Designing a helical minibinder for a phage P1-related protein

The target is a bacterial phage P1-related protein, or possibly one domain of it: MTDWLPELIHFHDHGKDWATYEAALYEAFKDDFVHAKPVYRGTALSMKRIPISKGKEATFWHIISDGADEANRLINFRRCERIRWARALVENSEKPEVKMWVAEKSHENRIHLWLEEDDFVVVIADRGTYLLFWTAYHVDRDHQRRKLLREYTEYQAKQKKQAP

The starting design is an 80-residue minibinder: MFTLEELEDKLENNYLRFMYDLIFGMVSNPEAYLKKLKFAYKQIIALTKDKKERKKLKKLYKKYYKKLKKKVKEVEKEMQ

The site on the target combines hydrophobic side chains (Phe11, Trp18, Leu74, Ile75 and Phe77) with polar and charged ones, including His12, Lys16, Asp17, Lys54, Arg78 and Glu81. The binder meets it mainly through helix 1, while helix 3 reaches the stretch from Ala71 to Leu74. All structures and outcomes here are computed predictions, untested by experiment. Each trial alters the working design, the best one found up to that point.

Trial 1 makes the change E12Q in helix 1. The binder's Glu12 forms a salt bridge with target Lys54 and lies near the like-charged Glu22. The change is predicted to stabilize the complex greatly and is kept. Gln12 only grazes the target's Trp18 and Ile75. Binder Arg17, Tyr20 and Lys63 gain contacts with target Phe11, His12 and Leu74, respectively, while Asn13 loses its hydrogen bond to target Asp17. Relieving the repulsion probably outweighs losing the salt bridge.

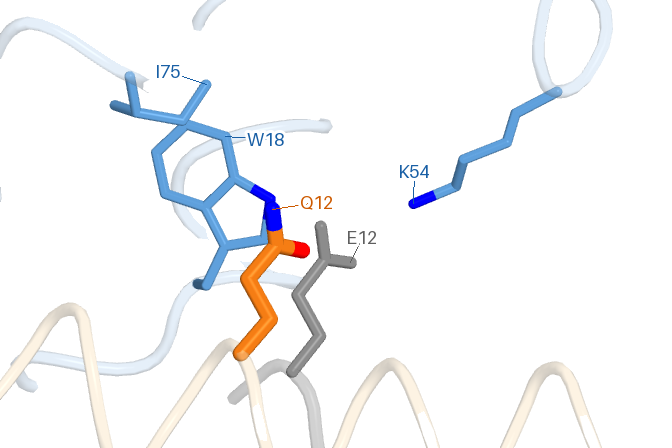
E12Q is shown with target Trp18, Lys54 and Ile75, with the old side chain gray, the new one orange and target residues blue. Only one of the repeated predictions is pictured each time, with dashes for its possible hydrogen bonds; some don't hold up in repeat predictions, and the text doesn't count them.

Trial 2 combines R17M and E74P. Binder Arg17 rests against target Phe11 and Lys16, whereas Glu74, in helix 3, has no lasting contact. The variant is predicted to bind more weakly and is dropped. Met17 hardly reaches those partners, Pro74 gains none, and binder Lys63 loses its hydrogen bond to the backbone of target Ala71. Proline may disturb the helix, but either change could be responsible.

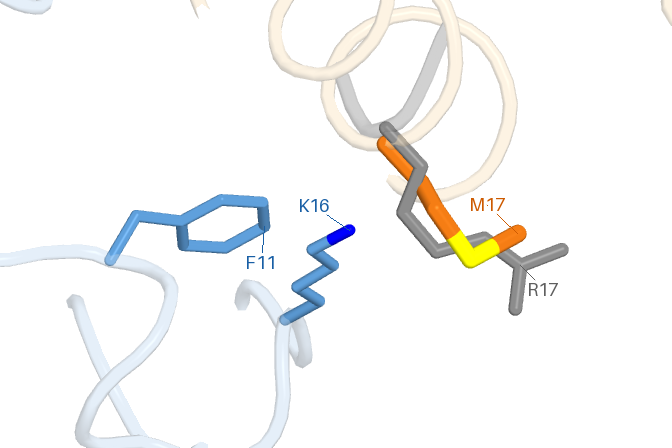
R17M is shown beside target Phe11 and Lys16.

Trial 3 tests E8K, reversing the charge of a helix 1 residue with no steady target partner. The change is predicted to be harmless but no improvement, so Glu8 stays. Lys8 finds no partner either, which may explain the indifference, although binder Tyr64 loses touch with target Leu74.

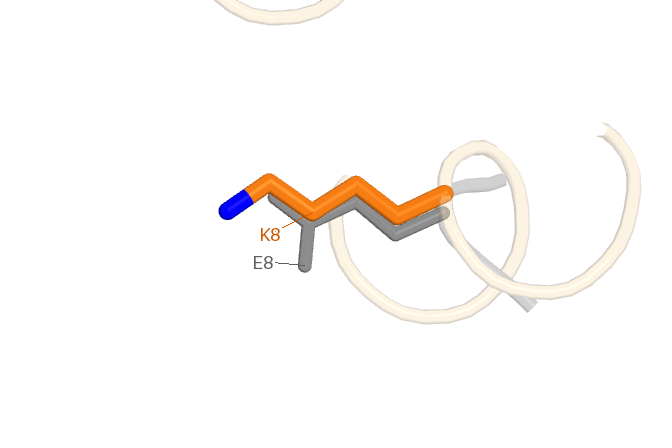
E8K is shown, with no target residue near enough to draw.

Trial 4 introduces N13Q. Binder Asn13 lies against target Trp18 and hydrogen-bonds to its backbone. The change is predicted to be helpful and joins the working design. Gln13 bonds to the backbones of both Lys16 and Trp18 on the target. Its extra methylene group probably lets the amide reach both.

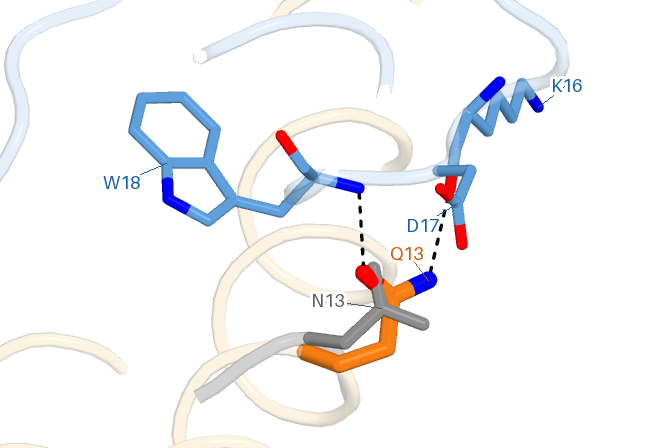
N13Q is shown with target Lys16, Asp17 and Trp18.

Trial 5 pairs I23M with K67Q. Binder Ile23 only brushes target Phe77 and Arg78, and Lys67, in helix 3, leans on target Leu74. Tighter binding is predicted, and both changes are carried forward. Met23 settles against Phe77, and Gln67 retains Leu74. Binder Gln13 gains contact with target Asp17, while Arg17 loses a hydrogen bond to the Lys16 backbone and Tyr64 loses contact with Leu74. Flexible methionine may fit the aromatic ring better, though the two contributions cannot be separated.

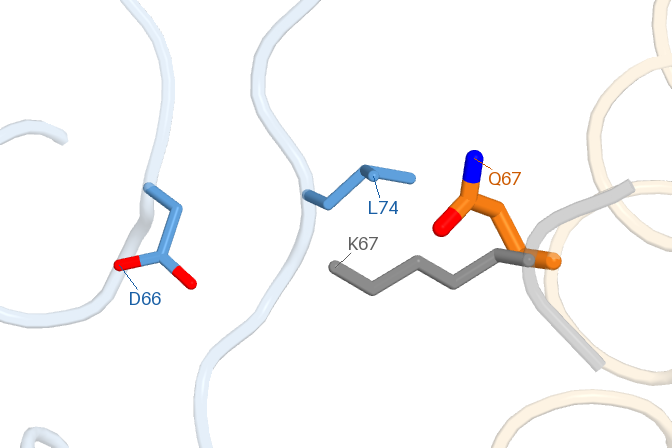
K67Q is shown near target Asp66 and Leu74.

Trial 6 makes the change F24Y, where the binder's ring lies against target Phe77 and Arg78. This is predicted to stabilize the complex, and it is retained. The ring's earlier contacts give way to a hydrogen bond between Tyr24 and target Glu81. The added hydroxyl, a good donor to a carboxylate, is the likely source of the gain.

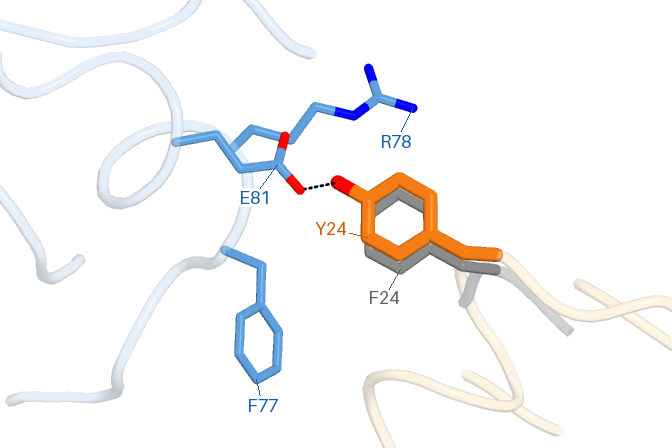
F24Y is shown with target Phe77, Arg78 and Glu81.

Trial 7 tests M19Y at a binder position that just skims target Phe77. Predicted binding is essentially unchanged, and Met19 remains. Tyr19 does make fuller contact with Phe77, so added contact alone need not improve a design.

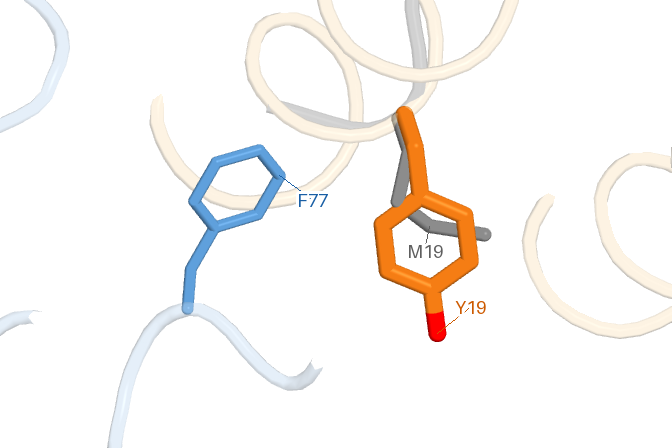
M19Y is shown beside target Phe77.

Trial 8 combines Q13R and K63R. Binder Gln13 has its two backbone hydrogen bonds and touches target Asp17, while Lys63 bonds to the backbone of target Arg73 and contacts Leu74. The pair is predicted to be very harmful and is discarded. Arg13 trades its hydrogen bonds for a salt bridge with Asp17, and Arg63 moves to the backbones of target Ala71 and Asn72. Binder Met23 loses Phe77, and Lys70 comes near the like-charged target Arg141. The new bonds apparently fail to compensate, though neither change can be blamed alone.

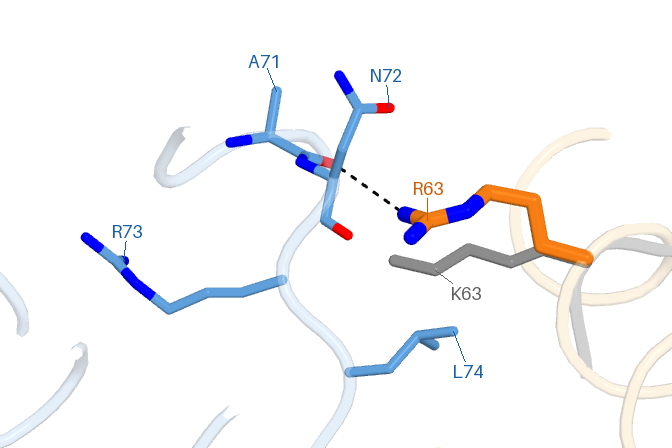
K63R is shown with target Ala71, Asn72, Arg73 and Leu74.

Trial 9 joins R17I with Y20L. Binder Arg17 touches target Lys16. Tyr20 sits against the target's Phe11, His12, Lys16 and Phe77 and hydrogen-bonds to His12. Much weaker binding is predicted, so neither change is kept. The variant has no reliable placement on the target. Losing tyrosine's ring and hydroxyl is a plausible cause, though Ile17 may contribute.

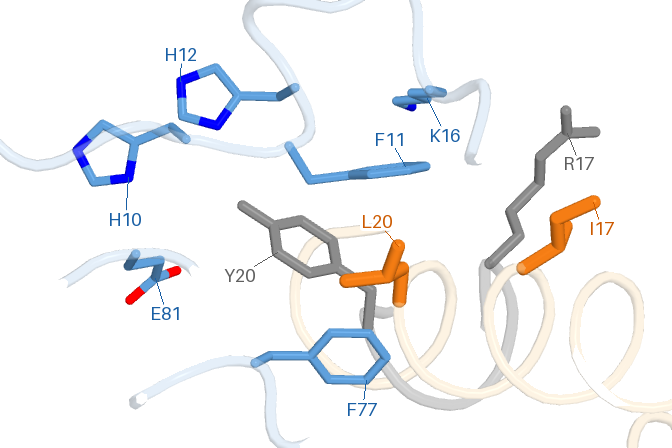
Y20L and R17I are shown with target residues including Phe11, His12, Lys16 and Phe77.

Trial 10 introduces D21W, replacing the binder's salt-bridge partner for target Lys16. The change is predicted to destabilize the complex severely and is rejected. Trp21 touches Lys16 but cannot balance its charge. Binder Gln13 also loses both backbone hydrogen bonds and its Asp17 contact, resting against target Trp18 instead. Lost charge pairing and added bulk may both matter.

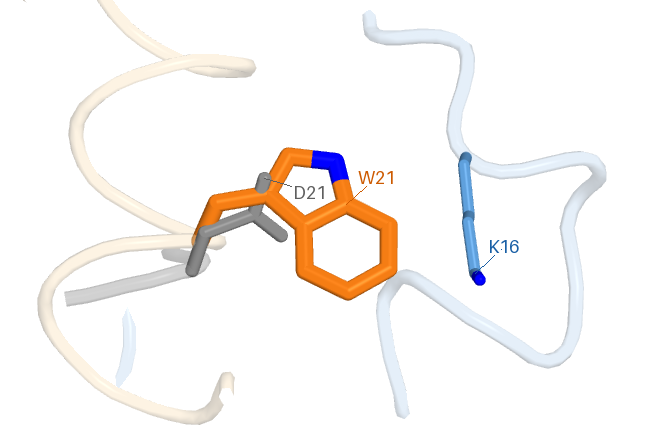
D21W is shown next to target Lys16.

Trial 11 tests L16D. Binder Leu16 nestles among target Trp18, Ile75 and Phe77. The variant is predicted to bind far more weakly, and Leu16 stays. No dependable binding arrangement emerges, probably because a carboxylate is costly to bury among hydrophobic side chains.

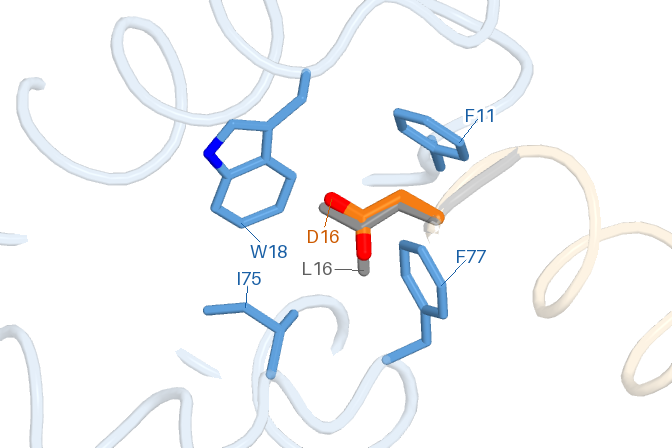
L16D, laid onto the earlier design's pose, is shown with target Phe11, Trp18, Ile75 and Phe77.

Trial 12 combines Y20I and D21Q. Binder Tyr20 contacts the target's Phe11, His12, Lys16 and Phe77, and Asp21 pairs with Lys16. A large loss of stability is predicted, and the working design stands. The binder's position becomes uncertain. Isoleucine lacks the ring and hydroxyl, and glutamine lacks the charge, so either loss could account for this.

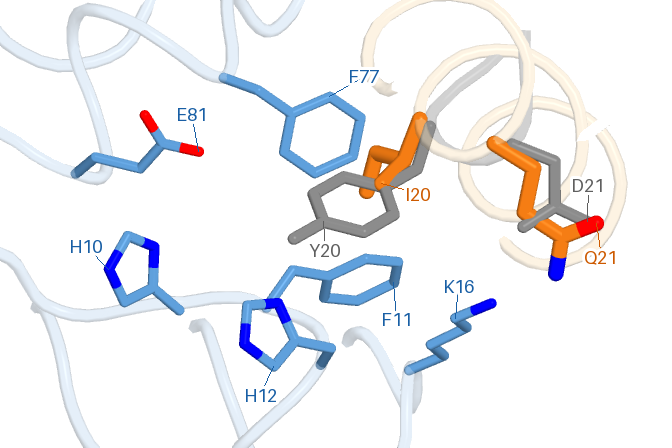
Y20I and D21Q, overlaid on the earlier design's pose, are shown with target residues including Phe11, His12, Lys16 and Phe77.

Trial 13 pairs Y20E with Q67K, replacing the same tyrosine and the binder glutamine that touches target Leu74. Together they are predicted to be very harmful, and both are dropped. The variant cannot be placed with confidence. Earlier designs bound with Lys67 in the predictions, so suspicion falls mainly on Glu20, which would bring a charge near two target phenylalanines.

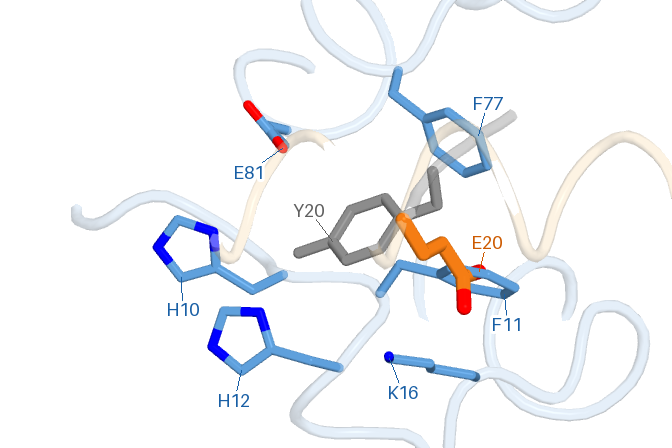
Y20E, overlaid on the earlier design's pose, is shown with target residues including Phe11, His12 and Phe77.

Trial 14 makes the change R17W, where the binder's arginine lies along target Lys16. Its predicted effect is neutral, and Arg17 is kept. Trp17 preserves that contact, while binder Lys70 approaches the like-charged target Arg141. Position 17 seems to need no positive charge, provided the side chain still reaches Lys16.

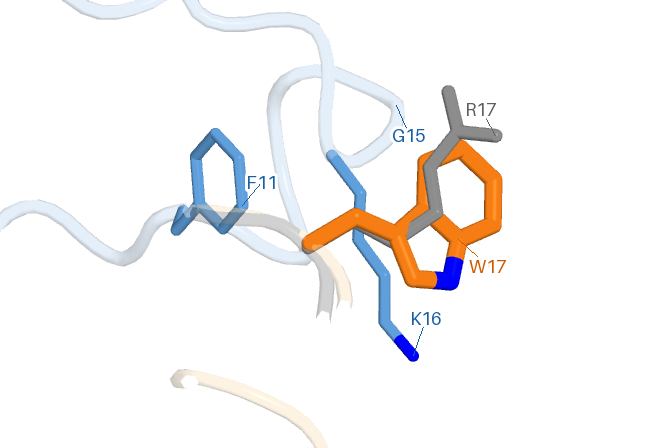
R17W is shown with target Phe11, Gly15 and Lys16.

Trial 15 tests Y20S, replacing the binder tyrosine that spans target Phe11, His12, Lys16 and Phe77. The change is predicted to destabilize the complex greatly and is not adopted. Ser20 touches only the two phenylalanines, the binder shifts, and its Lys63 loses the bond to the target's Arg73 backbone. This single change shows that Tyr20 matters in its own right, probably because its long ring both covers the surface and carries a hydroxyl to His12.

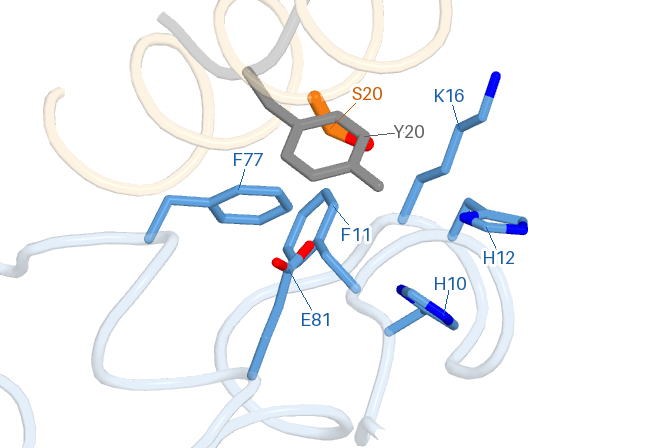
Y20S is shown with target residues including Phe11, His12, Lys16 and Phe77.

Trial 16 combines Q13R and Y24R. Binder Gln13 bonds to the backbones of target Lys16 and Trp18, and Tyr24 bonds to target Glu81. The variant is predicted to bind much more weakly and is set aside. It docks differently, with Arg13 against target Leu74 and Arg24 touching target Trp61 and forming a salt bridge with Glu70. Losing the original hydrogen bonds may release the binder from its place, but the changes are not separated.

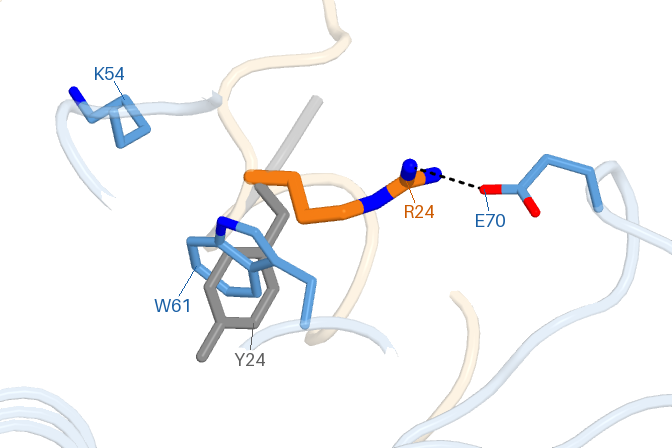
Y24R is shown with target Lys54, Trp61 and Glu70, with the old binder laid onto the new pose.

The best design overall is the one from trial 6, carrying E12Q, N13Q, I23M, F24Y and K67Q: MFTLEELEDKLQQNYLRFMYDLMYGMVSNPEAYLKKLKFAYKQIIALTKDKKERKKLKKLYKKYYKQLKKKVKEVEKEMQ

It is predicted to bind far more tightly than the starting design, with a confidently modelled interface in which binder Asp9 supplies a salt bridge to target Lys54.

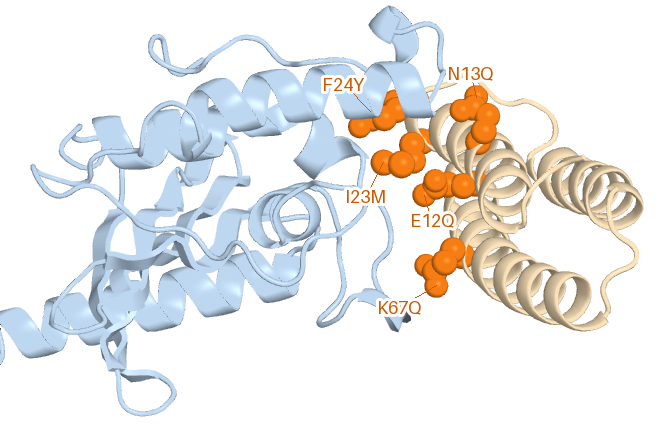
The final complex is shown with the target pale blue, the binder pale orange and side chains that differ from the start as orange spheres.

For this target, the predictions favor an interface built on binder helix 1. Its center is a hydrophobic Leu16 against the target's Trp18, Ile75 and Phe77, together with an aromatic Tyr20 that bonds to His12. Around these, they favor a neutral amide at position 12, glutamine at 13 to reach the target backbone, aspartate at 21 to pair with Lys16, and tyrosine at 24 to bond to Glu81. Met23 against Phe77 and Gln67 against Leu74 are supported only as a pair, and Lys63 helps helix 3 hold the Arg73 and Leu74 loop. Positions 8, 17 and 19 tolerate some variation without gain.

The predictions argue against glutamate at binder position 12, a buried charge at 16, a bulky uncharged residue at 21, and giving up Tyr20. Arginine at 13 and proline in helix 3 also call for caution, although each is tested only alongside another change.